# Shaping a minibinder against a bacterial MIP18-like protein

The target is a bacterial protein containing a MIP18 family-like domain.

Target sequence: MKLREKIIQRLKEVIDPETLVDVVSMGLIKNLNVTEEGNVSLEFQPSSSVCPLALPLALDIENALKTLSEIRDLSVTIRDHQMAVELNRYLKKERE

The binder is a helical miniprotein of 91 residues.

Starting sequence: SLYRRAERIARRLYRLDLRLARRAFRRMIRRLAGEPPEEEEDEEDEDEEEIVAAAPSPALAALVRRAFRLARLHFELQVDRLYRRMAAQQQ

Predicted structure:
């Protein structure tokens, strides 16, 4: 199975606790890009611009994909959310 | 009035959303601070201040506080949306 397909299958295990539906089926994963070298980027679009669960879900997405050893570098970007700038800054700031 | 009825319905939905947010943030913070994430189910509701206090950094604590404020804003928007739906169904 190709890495892109493994990513999609793993993301189907990430459930939005509000709807009890996985983030892929809800259409929350946008612009998934996977290179041959294992560089992965995607955009996470919360179900609303004021969804209070945006950060926990974004971290759940990152954690789910981090279990795939084939991913060399992972970038998850939150889009279309009132806190997107701050949340993305936090997600990209790996260390203190 | 119709608006007050919409407000009561939305308030019940808001309490549910707030409980879900508290559990999600508690699970997130436990994972970031260590593990294991799943000790107890989601029985013991804790106050937002305890969740924020458990955050491993001031930056994360600030983000969690802002997310709880979003839950309040979400509630206000739900009241308006529900009112509009009920008004549109008014015969």
């Amino acid at each position: 199975m190709k890495l892109r397909e493994k990513i999609i299958q793993r993301l189907k295990e990430v459930i939005d606790p509000e709807t009890l539906v996985d983030v892929v089926s809800m259409g929350l994963i946008k612009n998934l890009n996977v290179t041959e070298e294992g560089n992965v980027s995607l955009e996470f679009q919360p179900s609303s611009s004021v969804c209070p669960l945006a950060l926990p879900l974004a971290l759940d997405i990152e954690n789910a994909l981090k279990t795939l050893s084939e991913i060399r570098d992972l970038s998850v970007t939150i889009r279309d959310h009132q806190m997107a700038v701050e949340l993305n800054r936090y997600l990209k700031k790996e260390r203190e | 009035s119709l608006y007050r009825r919409a407000e009561r319905i939305a308030r019940r939905l808001y309490r549910l959303d707030l409980r879900l947010a508290r559990r999600a943030f508690r699970r997130m913070i436990r994972r970031l601070a260590g593990e294991p994430p799943e000790e107890e189910e989601d029985e013991e509701d804790e106050d937002e201040e305890e969740i924020v206090a458990a955050a491993p950094s001031p930056a994360l604590a600030a983000l969690v506080r802002r997310a709880f404020r979003l839950a309040r804003l979400h509630f206000e928007l739900q009241v308006d949306r529900l009112y509009r739906r009920m008004a549109a169904q008014q015969q």

The target's site combines loops, bearing Pro17, Glu18, Val50, Pro52, Leu53 and Met83, with helices, bearing Leu55, Pro56, Leu59, Glu86, Leu87 and Tyr90. The binder faces it with its first and third helices.

The structures are computed, so read every effect on binding as a prediction, not a measurement. Each variant is built from, and compared with, the best design so far. From here on, residues are the binder's unless assigned to the target.

## 1. Positions 17 and 20

What happens with asparagine in place of Asp17 and isoleucine in place of Leu20? The modelled interaction gets stronger, and both mutations are kept. Asp17 sits near the target's Glu18, and the neutral amide plausibly relieves that repulsion. Meanwhile, position 20 shifts its packing from target Glu18 to Pro17, so either mutation could be responsible.

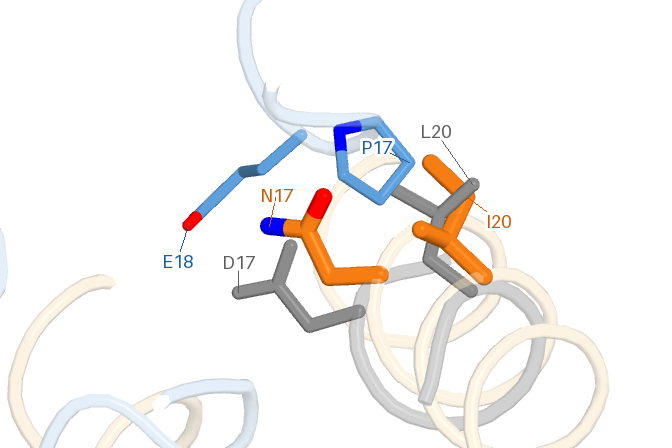
Asn17 and Ile20 by target Pro17 and Glu18, with old side chains gray, new ones orange and target residues blue. Here and below, any dashes link polar atoms that lie close in one sampled model; some don't hold up in repeat predictions, and the text doesn't count them.

## 2. Position 24

How does leucine in place of Ala24 fare? It is predicted to weaken binding and is dropped. Leucine adds target Leu53 to alanine's contact with Pro56, but Phe25, Arg31 and His74 each lose an interaction. The extra bulk may unsettle this particular arrangement.

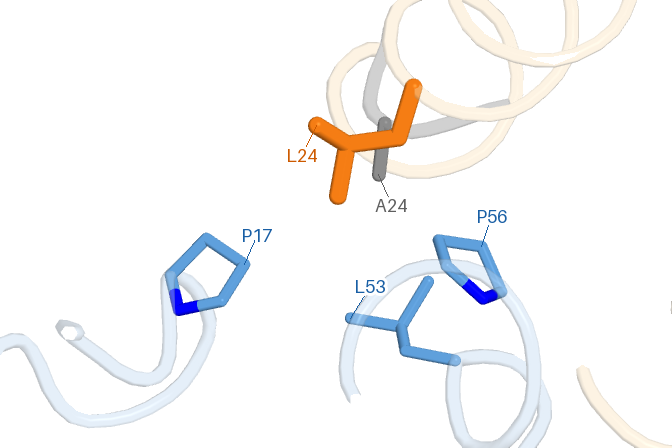
Leu24 with target Pro17, Leu53 and Pro56.

## 3. Positions 17, 24, 27 and 63

What about arginine in place of Asn17, phenylalanine for Ala24, glutamine for Arg27 and alanine for Leu63? This variant is far less likely to bind, by the model, and has no reliable placement. Shortening Leu63 may cost its hydrophobic contact with target Met83, Leu87 and Tyr90, though the other mutations could matter too.

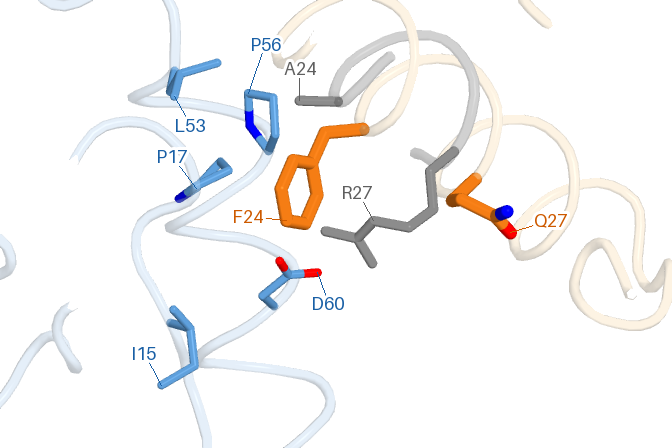
Phe24 and Gln27 overlaid on the earlier pose, near target Leu53, Pro56 and Asp60.

## 4. Positions 20, 60, 66 and 75

Can the binder take histidine in place of Ile20, valine for Leu60, methionine for Arg66 and lysine for Phe75? Predicted binding falls sharply, leaving the pose uncertain. Methionine cannot reproduce Arg66's salt bridge to target Glu86, while histidine and lysine bring polarity where greasy side chains meet target Pro17 and Pro52. Any of these could contribute.

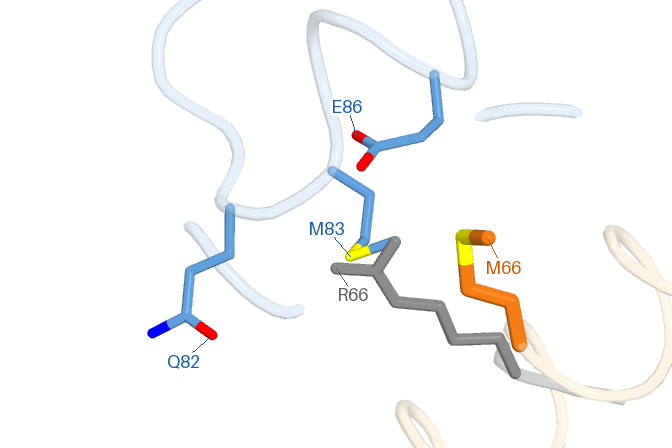
Met66 with target Gln82, Met83 and Glu86.

## 5. Positions 31, 60, 70 and 71

What follows from tyrosine in place of both Arg31 and Leu70, phenylalanine for Leu60 and serine for Ala71? The set is predicted to be strongly deleterious, and no dependable complex emerges. Arg31's pairing with target Asp60 becomes impossible, and the larger rings may fit poorly where the leucines meet target Tyr90 and Met83.

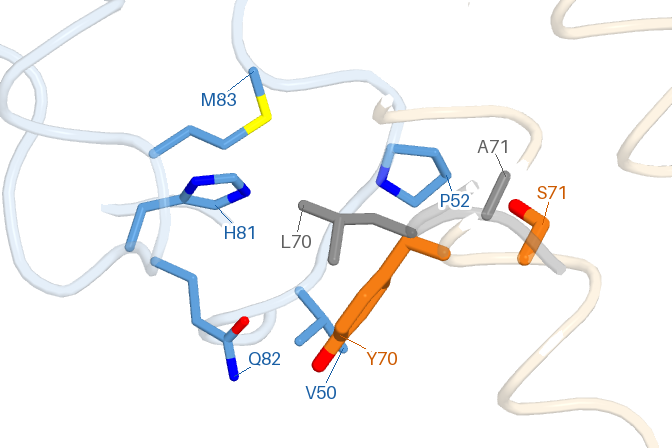
Tyr70 and Ser71 overlaid on the earlier pose, near target Val50, Pro52 and Met83.

## 6. Position 27

Does aspartate in place of Arg27 matter? It is predicted to be neutral, and arginine stays. The salt bridge to target Asp60 disappears with no lasting contact to replace it, which suggests that this pair contributes little.

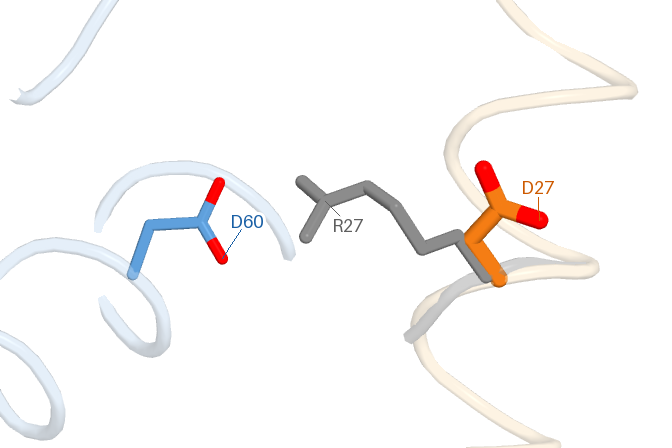
Asp27 and target Asp60.

## 7. Positions 20, 21, 27 and 28

Suppose we put phenylalanine in place of Ile20, tryptophan for Ala21, tyrosine for Arg27 and valine for Met28: what then? The modelled interaction gets much weaker, with no trustworthy pose. The rings may crowd the first helix's face, and valine probably lacks methionine's reach toward target Leu55, Pro56 and Leu59.

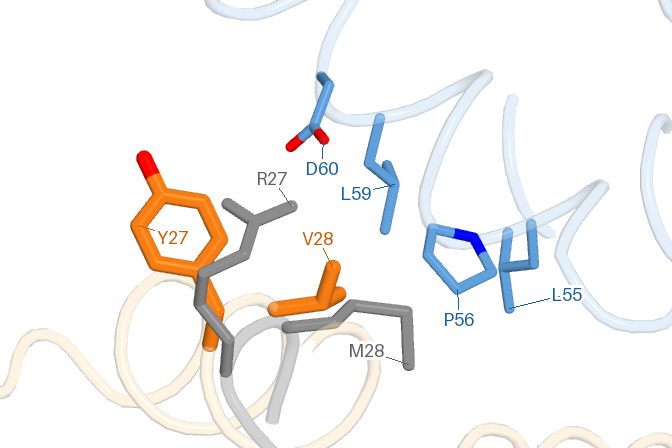
Val28 and Tyr27 overlaid on the earlier pose, near target Leu55, Pro56, Leu59 and Asp60.

## 8. Positions 31 and 70

What do alanine in place of Arg31 and glutamate in place of Leu70 do? They are predicted to weaken binding greatly, and the binder's position becomes uncertain. Alanine cannot pair with target Asp60, and glutamate puts a charge where leucine covers target Met83. Burying that charge could be costly, though the effects cannot be separated.

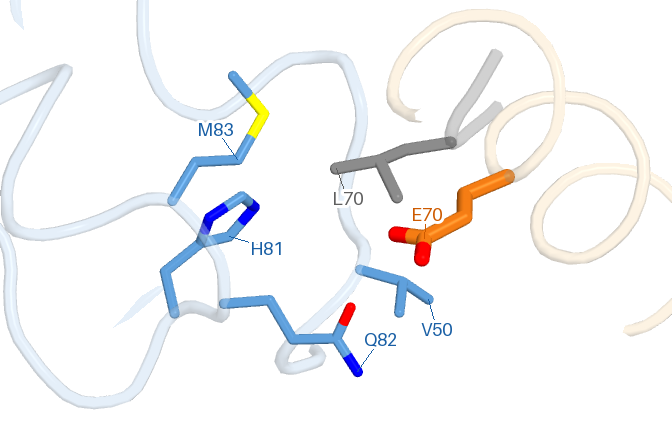
Glu70 with target Val50, His81, Gln82 and Met83.

## 9. Positions 25, 63, 67 and 70

How about leucine in place of Phe25, methionine for Leu63, glutamine for Ala67 and phenylalanine for Leu70? By the model, binding is much less likely. Phe70 reaches more of the target, including Val50 and His81, but position 25 loses target Pro52, and position 63 exchanges target Met83 and Tyr90 for Leu55. These trades do not clearly explain so large a drop.

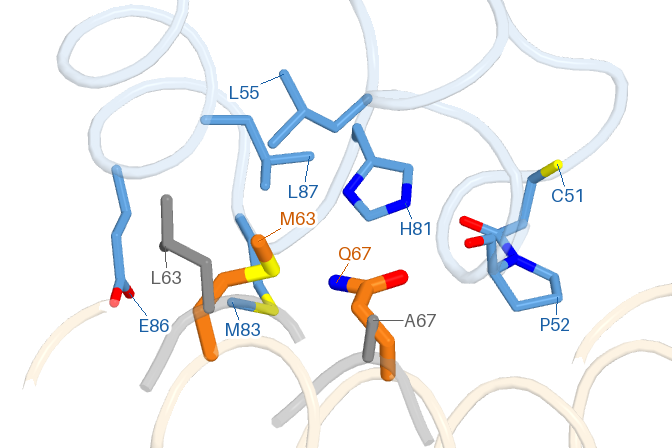
Met63 and Gln67 with target Pro52, Leu55, Met83 and Leu87.

## 10. Positions 21 and 25

What comes of serine in place of Ala21 and tryptophan in place of Phe25? The pair is predicted to be deleterious. Ser21 rests against target Pro52, while Trp25 hydrogen-bonds to that proline's backbone and lies on Leu55 and Pro56. These contacts leave the decline unexplained, although serine's polarity may suit this greasy patch poorly.

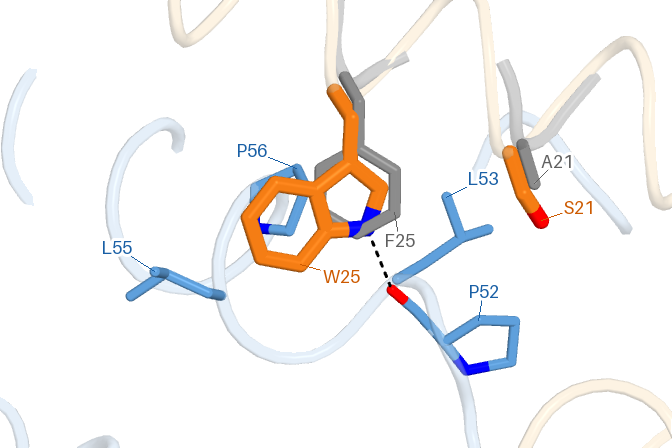
Trp25 and Ser21 with target Pro52, Leu53, Leu55 and Pro56.

## 11. Positions 31, 70, 71 and 75

Where do asparagine in place of Arg31, histidine for Leu70, and tyrosine for both Ala71 and Phe75 lead? Modelled binding weakens greatly, without a convincing pose. Ala71 sits against target Pro52, where a ring may not fit, and histidine is a more polar partner for target Met83. Neither suspicion is tested alone.

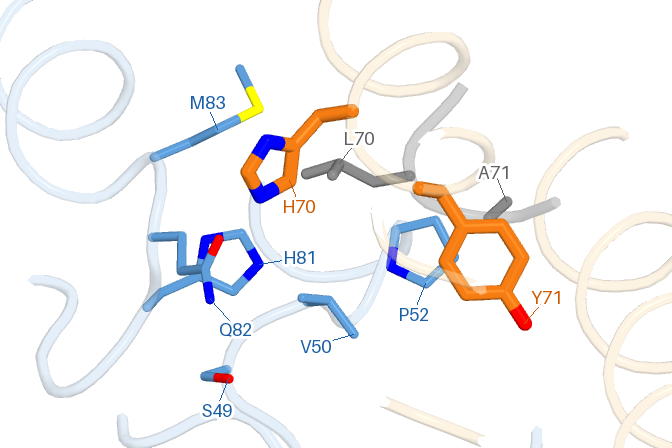
His70 and Tyr71 with target Val50, Pro52 and Met83.

## 12. Position 21

What does leucine in place of Ala21 do? It is predicted to strengthen binding and is carried forward. Alanine only grazes target Leu53, whereas leucine settles against Pro56. The binder shifts, bringing Asn17 and Ile20 onto target Leu53 while Phe25 leaves Pro52 and Pro56. The larger hydrophobic side chain apparently favors a better seating of the helix.

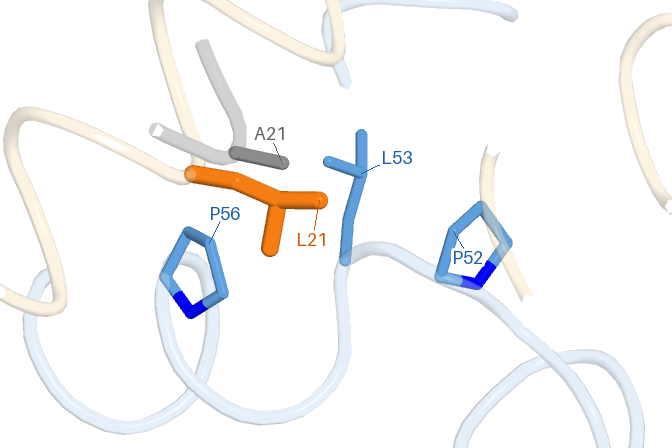
Leu21 near target Pro52, Leu53 and Pro56, with the old binder overlaid on the new pose.

## 13. Positions 7, 18, 24 and 85

What if we use valine in place of both Glu7 and Leu18, leucine for Ala24 and glutamate for Arg85? The combination is predicted to be beneficial and becomes the best design so far. Of these positions, only 24 steadily touches the target, and leucine extends its contact from Leu55 and Pro56 to Leu59. The shifted pose may accommodate the leucine that fared poorly in variant 2, but the other mutations could contribute indirectly.

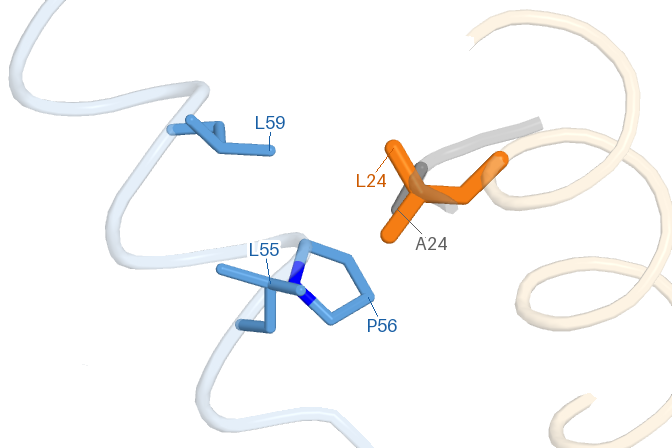
Leu24 with target Leu55, Pro56 and Leu59.

## 14. Positions 21, 25, 63 and 70

How does the binder respond to tyrosine in place of Leu21, valine for Phe25, lysine for Leu63 and phenylalanine for Leu70? It is far less likely to bind, by the model, and cannot be placed with confidence. Lysine brings charge toward target Met83 and Leu87, and the rings may disturb leucine packing at target Pro52 and Val50.

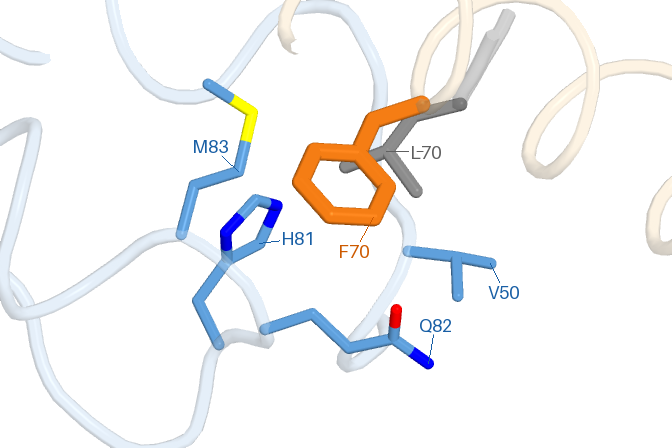
Phe70 overlaid on the earlier pose, near target Val50, His81, Gln82 and Met83.

## 15. Positions 16, 73, 77 and 78

What results from valine in place of Leu16, glutamate for Leu73, phenylalanine for Leu77 and asparagine for Gln78? The modelled interaction gets weaker, so none is kept. Asn78 preserves the hydrogen bond to target Glu18, but Val16 only brushes target Pro17, and positions 73 and 77 lose target Val50. Several small packing losses may add up.

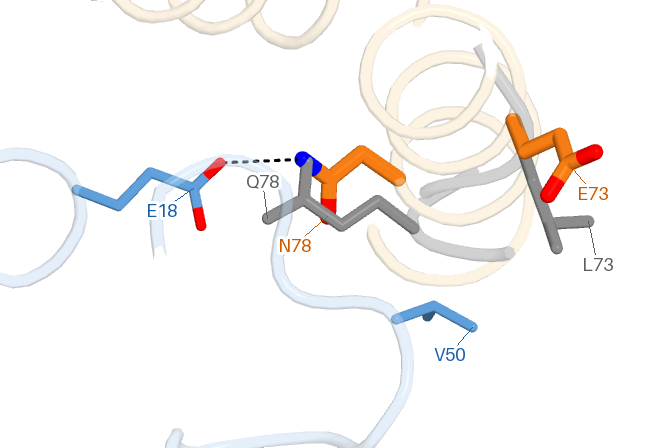
Asn78 and Glu73 with target Glu18 and Val50.

## 16. Position 73

And arginine in place of Leu73, on its own? Predicted binding is essentially unchanged, and leucine stays. Arginine makes only glancing contact with target Val50, so leucine's closer packing there seems dispensable.

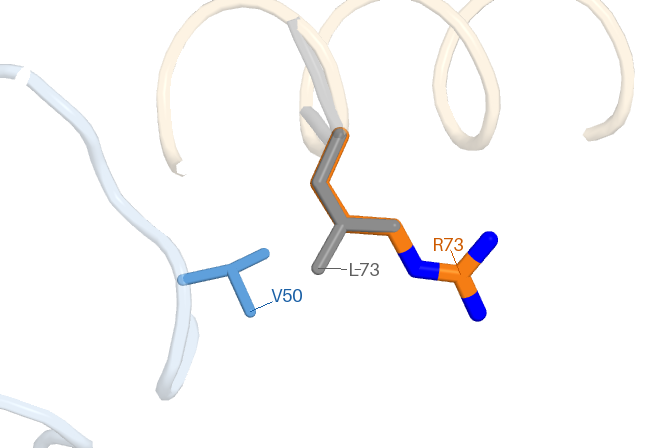
Arg73 and target Val50.

## 17. Position 59

What is the effect of glutamate in place of Ala59? It is predicted to be neutral and is not adopted. Alanine has no steady target partner, and glutamate merely skims target Arg89. Opposite charges that hardly meet probably offer little.

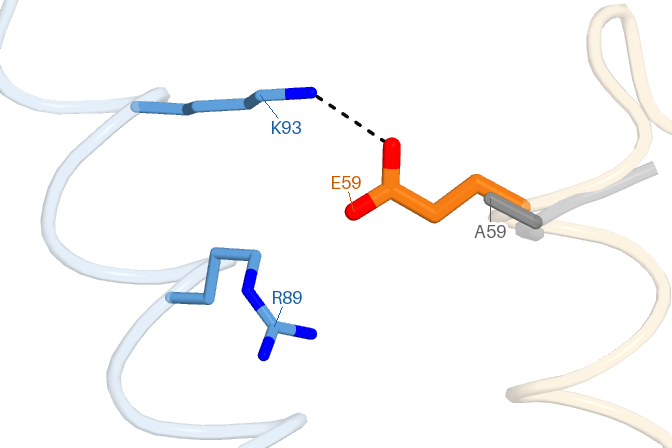
Glu59 with target Arg89 and Lys93.

## 18. Positions 21, 28, 66 and 77

What happens with arginine in place of Leu21, isoleucine for Met28, phenylalanine for Arg66 and valine for Leu77? They are predicted to weaken binding severely, and no credible pose remains. Arg21 brings charge to the target's Pro52 and Pro56, while Phe66 cannot supply arginine's bonds to target Glu86 and the Gln82 backbone. Both are plausible causes.

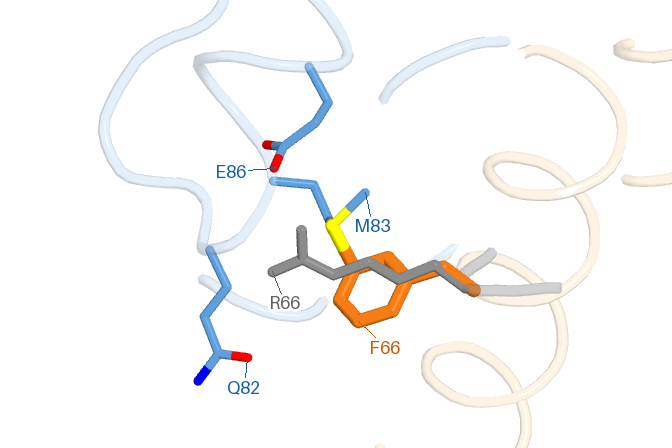
Phe66 with target Gln82, Met83 and Glu86.

## What this target wants

Variant 13 is the best overall, carrying Val7, Asn17, Val18, Ile20, Leu21, Leu24 and Glu85. Its interface is modelled with confidence, and it is predicted to bind far better than the starting design.

Final sequence: SLYRRAVRIARRLYRLNVRILRRLFRRMIRRLAGEPPEEEEDEEDEDEEEIVAAAPSPALAALVRRAFRLARLHFELQVDRLYREMAAQQQ

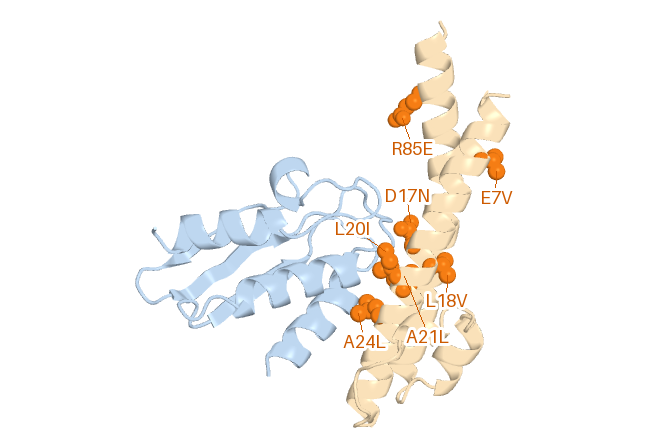
The final complex, with the target pale blue, the binder pale orange and side chains that differ from the start as orange spheres.

On the first helix, the predictions favor aliphatic side chains: Leu16, Ile20, Leu21, Leu24 and Met28 cover the target's Pro17 and its patch from Pro52 to Leu59. Leucine at 21 is the only gain traced to a single mutation, while leucine at 24 seems to depend on context.

On the third helix, they favor Leu63 and Leu70 around target Met83, with small Ala67 and Ala71 alongside. Polar groups complete the interface: Asn17, His74 and Gln78 hydrogen-bond to target Glu18, and Arg66 pairs with target Glu86. The substitutions tried singly at 27, 59 and 73 make little predicted difference.

The predictions discourage an acid at 17, charges or large rings at 21 and 70, charge or truncation at 63, and removal of Arg66. These warnings come from mutations made in groups, so each remains an inference.